# Fitting a minibinder to a short-chain dehydrogenase

A protein surface that mixes strands, helices and loops poses two chemical problems at once. Its backbone amides and carbonyls need hydrogen-bond partners when water is displaced, while its nonpolar side chains need a cover of matching shape. Here that surface belongs to a bacterial NAD(P)-dependent dehydrogenase of the short-chain alcohol dehydrogenase family, and the binder is a 74-residue miniprotein.

Target sequence: MVAAFATIKAQFGVVHVLINNGAISTFNKPVDTLTSEEFANVINVNLVGAFTCISEFIAANAGQTYGRIVNISSTRWHQNEAGWEAYGASKGGLVSLTNSLVVSLSKTPITVNVVSPGWIQTADYDALRDVDHQQHPSGRVGKPKDIVNACQFLTHPDNDFVNGANILVDGGMTKKMIYQD

Starting binder: GDDDRFIIVLVIIRPGDDLDIGIFRFANGKIRARRLRIPRTDRRKRTAALELFFDIAAGSVEFTDEAFDAVRNS

In silico complex, binder last:
């Protein structure tokens, strides 16, 4: 990853915005079957990968007057199901890492924020069931544009006072009490 | 096992009020990179570029020249 960023810097020069989106999003299994190696792999991709890109971005942005880091977390940073320990830990770590970065970057133009998406449907939206939409107070499952709008807000040059935020983009799903029938 | 993917967007402000939006996919020790040069003021194309990023990240759109050309021509 470090070598890849050197190539990017050589080709593009200075960079201004970094959006990190770790890709292991479907790994889950009973905790009594989860190995340390499997856990470590999720952490390595989703959290260490994000930090590596952030470290390289800070160096590539040095001396600039504008910088933005947006880390794509998940509602699973704070609300979960059984079996999601590795994924949830990786996304919780990303939120905590953001808080430290905000302070460490105090004398730079870089702001660091989190977007925590809920259910975002990228294919076959029209095949979703009414109950899928209805579990959201906003009345629908999310779309990629919902995340894009949050990212555009956080990366806007005028919004440097938004720093260290964790913006839920979940249609209100995680505010809903769940009771057993 | 599964392909471990990590995807980022980098934005570079260019002279002449253009933006370079780079989408980079790290998988299996390899990097794939494609970029879009768009006018800084073209909000619709910026939105389309970022939507493409999230679609590729979810695996619902393949990381191909054709997908990027669709945004360029939108």
């Amino acid at each position: 990853m470090v070598a890849a960023f050197a190539t990017i810097k050589a080709q593009f020069g200075v960079v201004h915005v970094l959006i990190n989106n770790g890709a292991i999003s479907t790994f889950n299994k009973p905790v009594d079957t989860l190995t340390s190696e499997e856990f470590a792999n999720v952490i390595n991709v989703n959290l260490v990968g994000a930090f590596t890109c952030i470290s390289e971005f800070i160096a590539a942005n040095a001396g600039q007057t504008y910088g933005r880091i947006v880390n794509i977390s998940s509602t699973r940073w704070h609300q979960n199901e059984a079996g999601w320990e590795a994924y949830g830990a990786s996304k919780g770590g990303l939120v905590s890492l953001t808080n430290s970065l905000v302070v460490s970057l105090s004398k730079t133009p870089i702001t660091v924020n989190v977007v925590s998406p809920g259910w975002i449907q990228t294919a076959d939206y029209d095949a979703l069931r009414d109950v899928d939409h209805q579990q959201h107070p906003s009345g629908r499952v999310g779309k990629p544009k919902d995340i894009v709008n949050a990212c555009q807000f956080l990366t806007h040059p005028d919004n440097d006072f938004v720093n260290g935020a964790n913006i839920l983009v979940d249609g209100g799903m995680t505010k809903k009490m769940i009771y057993q029938d | 096992g599964d392909d471990d993917r990590f995807i980022i967007v980098l934005v570079i402000i260019r002279p002449g009020d253009d933006l370079d939006i780079g989408i980079f996919r790290f998988a299996n020790g390899k990097i794939r990179a494609r970029r879009l040069r768009i006018p800084r003021t073209d909000r619709r194309k910026r939105t389309a570029a970022l939507e493409l990023f999230f679609d590729i990240a979810a695996g619902s759109v393949e990381f191909t020249d054709e997908a990027f050309d669709a945004v360029r021509n939108s």

All structures and binding effects here are computed, not measured.

In the starting model, the binder's first strand pairs with the target strand running from His16 to Asn21, and its first helix lies against the target helix around Val148. Each design edits the current lead, the best binder so far, which at first is the starting sequence.

## 1. Position 55

Q: What does glutamine in place of Asp55 do in the binder's helix?

A: Predicted binding is stronger, and this design becomes the current lead. Either residue only grazes target Thr122 and Pro144. Nearby, however, binder Glu51 now meets Pro144, and binder Ser60 hydrogen-bonds to the Thr122 backbone. Removing a charge may help these neighbours settle.

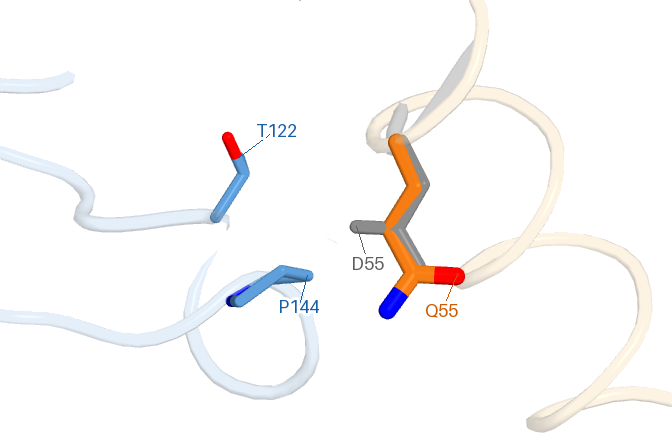
Glutamine (orange) in place of binder Asp55 (gray), with target Thr122 and Pro144 in blue. The close-ups each come from a single predicted structure, whose polar contacts are dashed; the discussion ignores those that don't recur across predictions.

## 2. Positions 13, 33 and 54

Q: What about serine in place of both Ile13 and Phe54, with leucine in place of Ala33?

A: This is a far poorer predicted binder, with no reliable placement on the target. In the current lead, Ile13 rests against target His16 and Tyr66, Phe54 covers a hydrophobic patch, and Ala33 makes no consistent contact. Small, polar serines probably sacrifice that packing, though the edits cannot be judged separately.

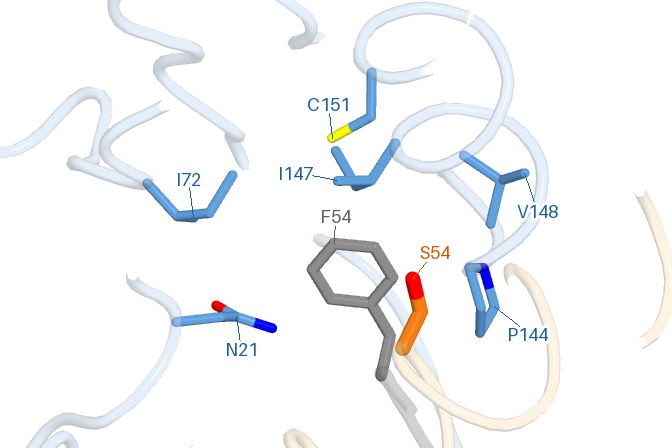
Serine in place of binder Phe54, with target Ile72, Ile147, Val148 and Cys151.

## 3. Position 54

Q: How does histidine in place of Phe54 fare on its own?

A: The modelled interaction gets much weaker. Phenylalanine nestles among target Ile72, Ile147, Val148 and Cys151. Histidine retains only Ile147 of these and adds a hydrogen bond to target Asn21, while binder Ile7 and Val9 lose their backbone bonds to the target strand. A smaller, polar ring seems ill suited to this oily pocket.

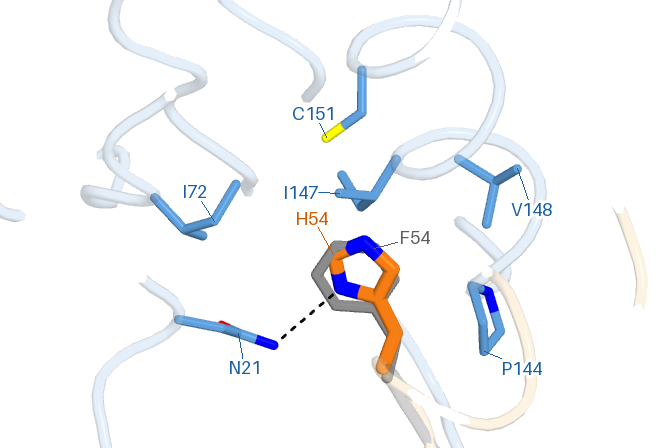
Histidine in place of binder Phe54, with target Asn21, Ile72, Ile147, Val148 and Cys151.

## 4. Positions 9, 10 and 53

Q: What follows from leucine in place of Val9, phenylalanine in place of Leu10 and valine in place of Phe53?

A: Predicted binding is much weaker, and the binder shifts. Its Phe10 reaches target Met1 and Cys53, but position 9 loses its backbone bond to target Ile19, and position 53 its packing against Ile19 and Asn21. Redistributing bulk probably disturbs the strand pairing, although no single edit can be blamed.

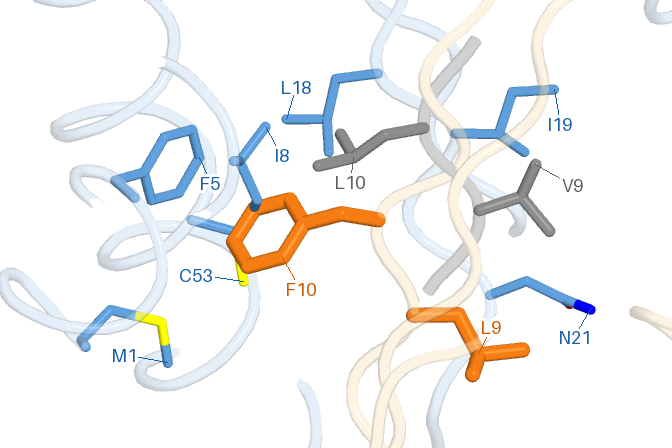
Phenylalanine and leucine in place of binder Leu10 and Val9, with target Phe5, Leu18, Ile19 and Cys53, and the old binder overlaid on the new pose.

## 5. Position 14

Q: What happens with tyrosine in place of Arg14, in the loop after the binder's first strand?

A: Predicted binding is about the same, so arginine stays. Arginine merely brushes target Phe12, whereas tyrosine lies against target His16 and Tyr66 and bonds to His16 through its backbone. Contacts also rearrange around binder Phe6, which loses some packing, so gains and losses may cancel.

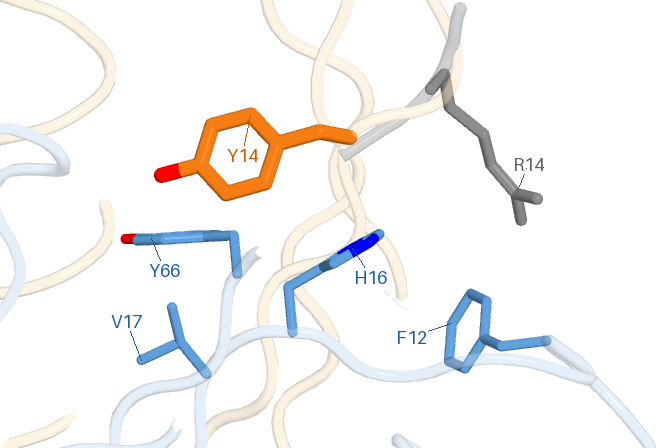
Tyrosine in place of binder Arg14, with target Phe12, His16 and Tyr66.

## 6. Position 6

Q: How does the binder's first strand respond to asparagine in place of Phe6?

A: The modelled interaction is essentially unchanged, and the edit is set aside. The ring's contacts with target Val45, Gly49, Ala50 and Cys53 disappear, as does binder Ile7's backbone bond, while Asn6 gains a backbone bond to target Ala23. The contacts do not readily explain why so much packing is dispensable.

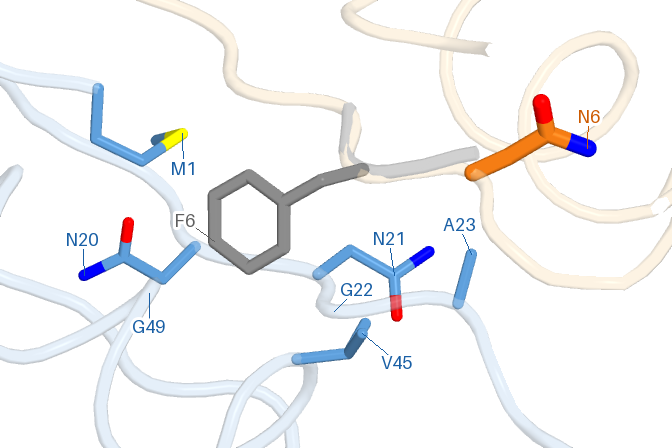
Asparagine in place of binder Phe6, with target Gly22, Ala23, Val45 and Gly49.

## 7. Position 3

Q: What is the effect of histidine in place of Asp3, near the binder's amino terminus?

A: Predicted binding holds steady, and the current lead stands. Aspartate skims target Ile24, and histidine skims target Val45. This loop position is probably too loosely engaged for the difference to matter.

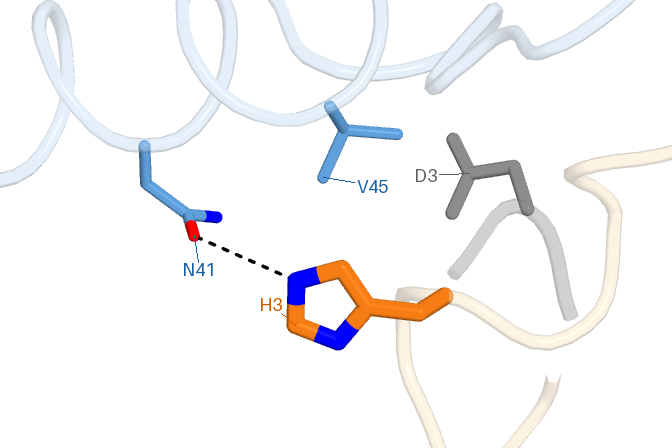
Histidine in place of binder Asp3, with target Asn41 and Val45, and the old binder overlaid on the new pose.

## 8. Position 12

Q: And phenylalanine in place of Ile12, on the binder's first strand?

A: It is a comparable predicted binder and is not carried forward. The ring keeps isoleucine's contacts with target Phe12 and Val15 and adds target Ile8 and Val14, while binder Phe6 leaves target Met1. Isoleucine may already cover this nonpolar patch adequately.

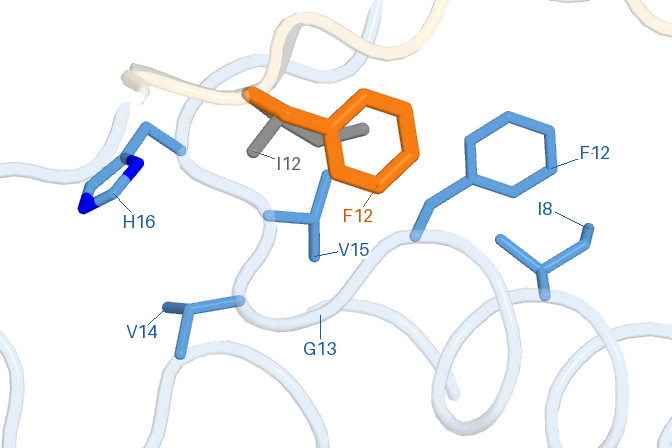
Phenylalanine in place of binder Ile12, with target Ile8, Phe12, Val14 and Val15.

## 9. Position 5

Q: What does alanine in place of Arg5 do in the binder's opening loop?

A: Little changes in predicted binding, so arginine remains. A backbone hydrogen bond to target Ala23 fades to a light touch, suggesting that neither this bond nor the long, charged side chain contributes much.

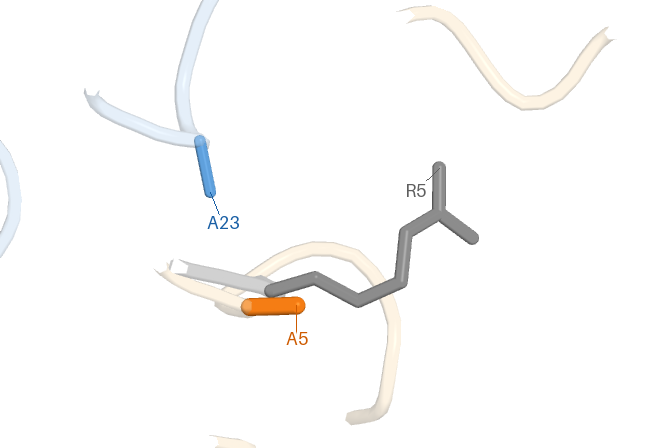
Alanine in place of binder Arg5, with target Ala23.

## 10. Positions 1, 8 and 9

Q: What comes of aspartate in place of Gly1, phenylalanine in place of Ile8 and alanine in place of Val9?

A: The result is a better predicted binder, and all three edits join Gln55 in the current lead. Binder Phe8 keeps contact with target Phe5, Leu18 and Cys53, and trades target Asn20 for the nonpolar Ile8. Binder Ala9 gives up packing against target Ile19 but preserves the backbone bond, and Asp1 finds no lasting partner. Adjacent strand side chains point opposite ways, so more bulk may suit one face and less the other, though this design alone cannot assign credit.

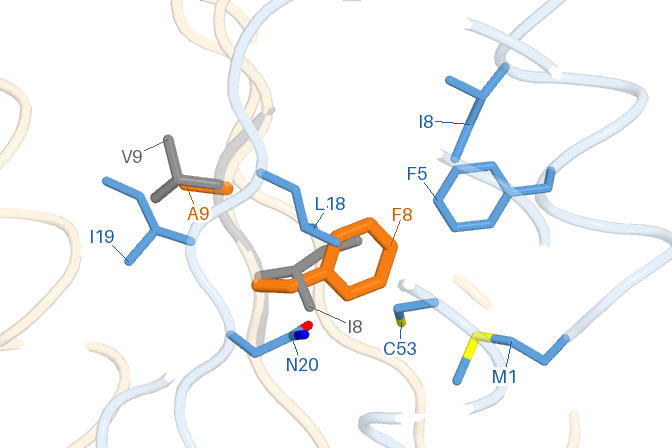
Phenylalanine and alanine in place of binder Ile8 and Val9, with target Phe5, Ile8, Leu18, Ile19 and Cys53.

## 11. Position 14

Q: How does tyrosine in place of Arg14 behave in this new background?

A: This time the modelled interaction gets weaker. Tyrosine again bonds through its backbone to target His16 and touches Tyr66, but binder Phe6 loses target Asn20 and Ala50, and binder Leu10 loses target Val15. Accommodating the ring may cost more along the edited strand than it did before.

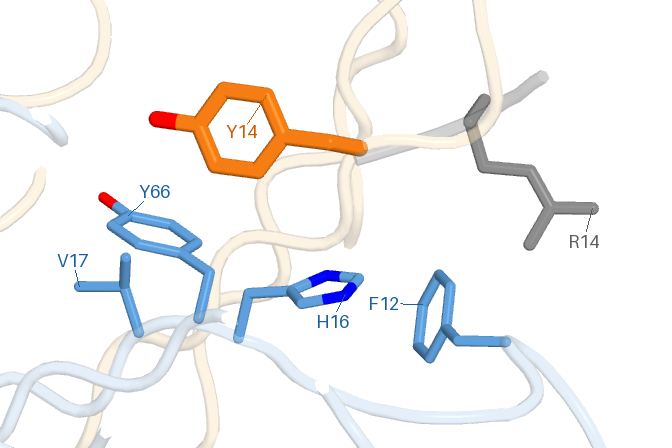
Tyrosine in place of binder Arg14, with target Phe12, His16, Val17 and Tyr66.

## 12. Position 9

Q: What if valine returns in place of Ala9?

A: Predicted binding is weaker. The backbone bond to target Ile19 is lost, and valine only brushes Leu18 and Ile19. This isolates a benefit of alanine in the current lead. Valine made that bond in the starting binder, so its branched side chain may be awkward specifically alongside binder Phe8.

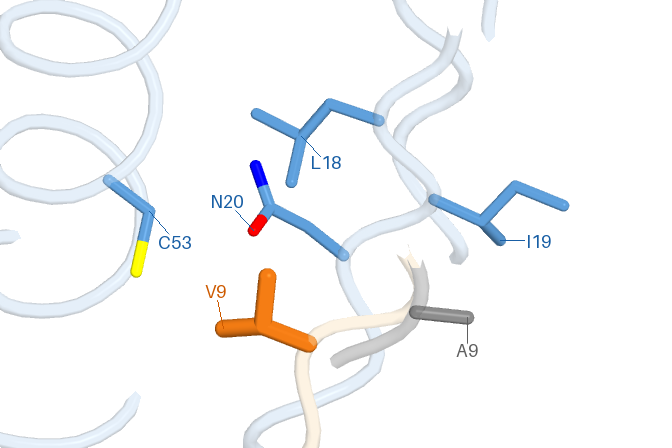
Valine in place of binder Ala9, with target Leu18 and Ile19.

## 13. Position 8

Q: How does leucine in place of Phe8 compare?

A: It gives a poorer predicted binder. Leucine still meets target Leu18 and Cys53 but no longer reaches Phe5 and Ile8 on the target's helix. Both side chains are hydrophobic, so the ring's reach and broad face are the likely advantage.

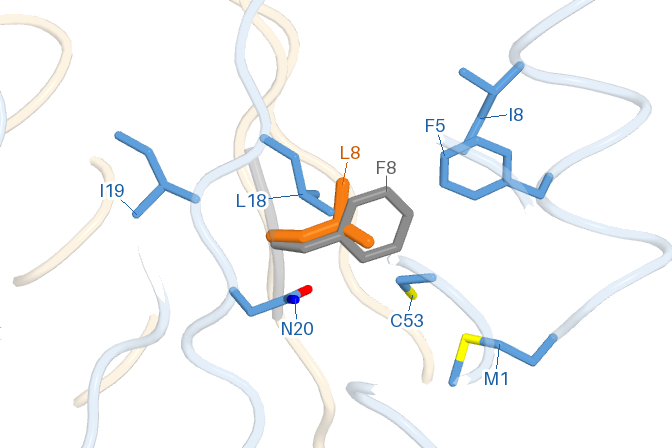
Leucine in place of binder Phe8, with target Phe5, Ile8, Leu18 and Cys53.

## 14. Position 60

Q: What about glycine in place of Ser60, in the loop after the binder's first helix?

A: The modelled interaction weakens. Serine sits against target Thr122 and hydrogen-bonds to both its backbone and side chain, while glycine hardly reaches it. Losing the hydroxyl probably releases this polar anchor, and glycine may also loosen the loop.

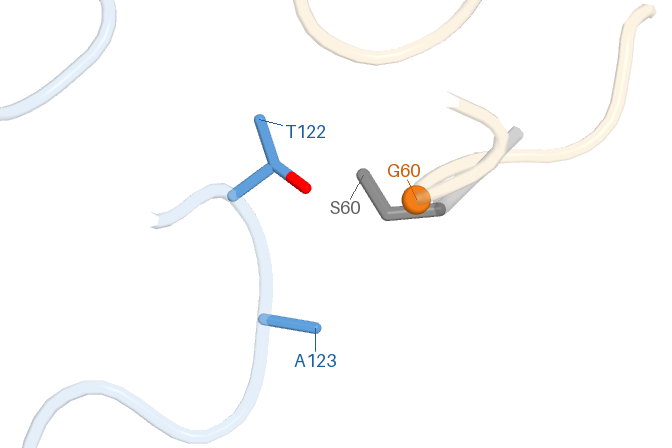
Glycine in place of binder Ser60, with target Thr122 and Ala123.

## 15. Position 51

Q: What does aspartate in place of Glu51 do in the binder's helix?

A: Predicted binding is far weaker. Glutamate lies along target Pro144 and Lys145, which aspartate scarcely touches, and binder Thr47 also loses Lys145. The charge is the same but the side chain is one methylene shorter, which points to reach, and perhaps to aspartate's lower preference for helices.

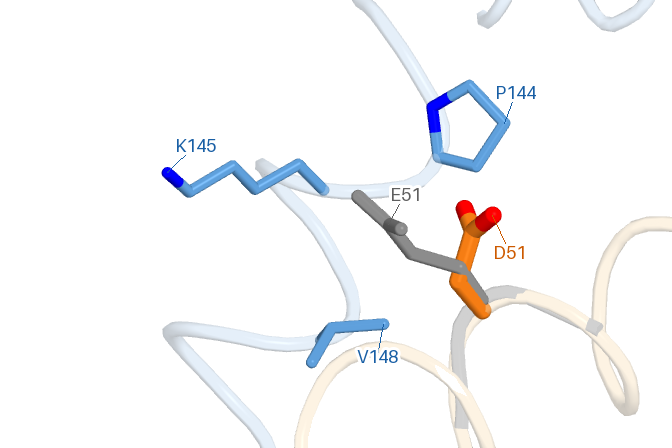
Aspartate in place of binder Glu51, with target Pro144, Lys145 and Val148.

## 16. Positions 8, 9 and 11

Q: What happens with leucine in place of both Phe8 and Val11, plus valine in place of Ala9?

A: This is a poorer predicted binder. All three positions are left with glancing contacts, and their backbone bonds to target His16, Val17 and Ile19 vanish. The edits at 8 and 9 each weaken predicted binding alone, so Leu11's share is unclear.

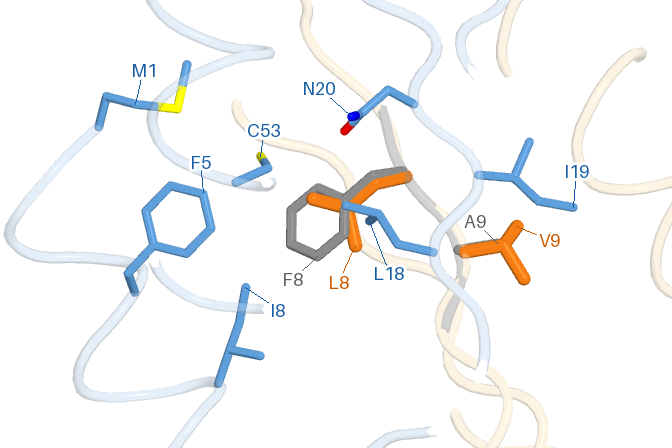
Leucine and valine in place of binder Phe8 and Ala9, with target Phe5, Leu18, Ile19 and Asn20.

## 17. Positions 10, 14 and 35

Q: How do tyrosine in place of Leu10, histidine in place of Arg14 and proline in place of Arg35 fare together?

A: The modelled interaction gets far weaker. Binder Tyr10 leaves target Val15 and Leu18 to pair with Ile19, and binder Val11 loses its backbone bond to target Val17, suggesting that the strands slip out of register. Binder His14 gains target His16 and Tyr66. Pro35 still touches target Phe12, although proline could strain the binder's third strand. The individual effects remain unresolved.

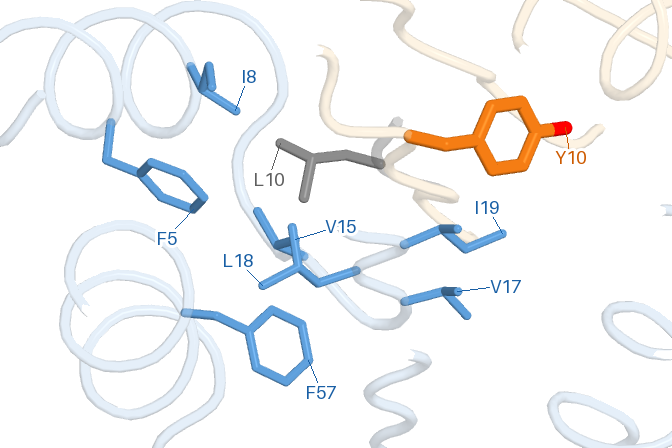
Tyrosine in place of binder Leu10, with target Val15, Val17, Leu18 and Ile19.

## 18. Position 51

Q: What is the effect of tryptophan in place of Glu51?

A: Predicted binding is much weaker. The indole touches target Pro144 but not Lys145. Binder Thr47 loses Lys145 too, and binder Ser60 loses its bond to the backbone of target Thr122. Taken with the aspartate result, this suggests a need for a long, slender side chain, possibly helped by a negative charge near the lysine.

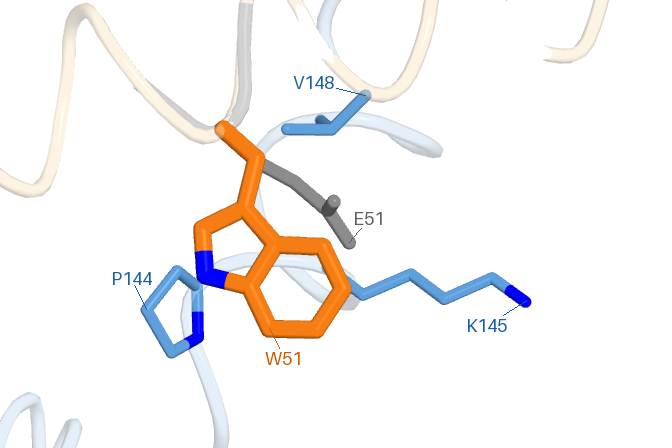
Tryptophan in place of binder Glu51, with target Pro144, Lys145 and Val148.

## The overall best

Design 10, carrying Asp1, Phe8, Ala9 and the earlier Gln55, is the best overall. It is a far better predicted binder than the start, and its interface is modelled with confidence.

Final binder: DDDDRFIFALVIIRPGDDLDIGIFRFANGKIRARRLRIPRTDRRKRTAALELFFQIAAGSVEFTDEAFDAVRNS

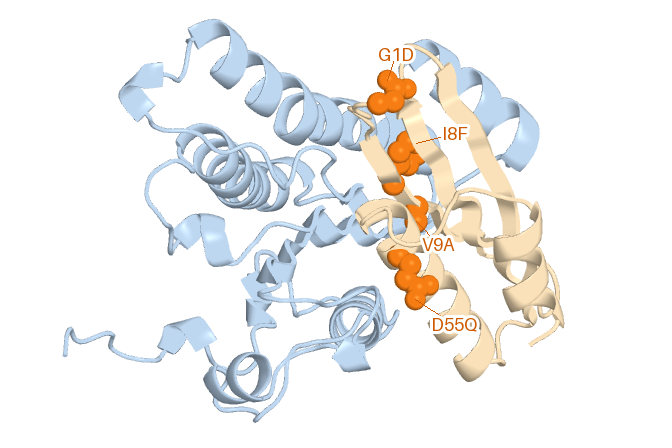
The final complex, with the target pale blue, the binder pale orange and the side chains that differ from the start as orange spheres.

## What this target wants

The predictions favor a binder strand whose backbone, at positions 7, 9, 11 and 13, bonds to the target strand from His16 to Asn21. Along it, they prefer phenylalanine at 8 beside a small alanine at 9. Binder position 12 accepts isoleucine or phenylalanine. Leu10, Ile13 and the helix's Phe53 also supply nonpolar packing, though they are changed only in combined edits.

On the binder's helix and following loop, the predictions favor hydrophobic Phe54 in the pocket around target Ile147, glutamate at 51 against target Pro144 and Lys145, glutamine over aspartate at 55, and a serine hydroxyl at 60 for target Thr122. Binder positions 3, 5 and 6 tolerate the edits tried.

The models argue against polar residues at 54, a shorter or much bulkier residue at 51, glycine at 60, and edits that unpair the middle of the strand. Extra aromatic contacts at binder positions 12 and 14 bring no predicted gain, so judge each new contact by what happens to the rest of the interface.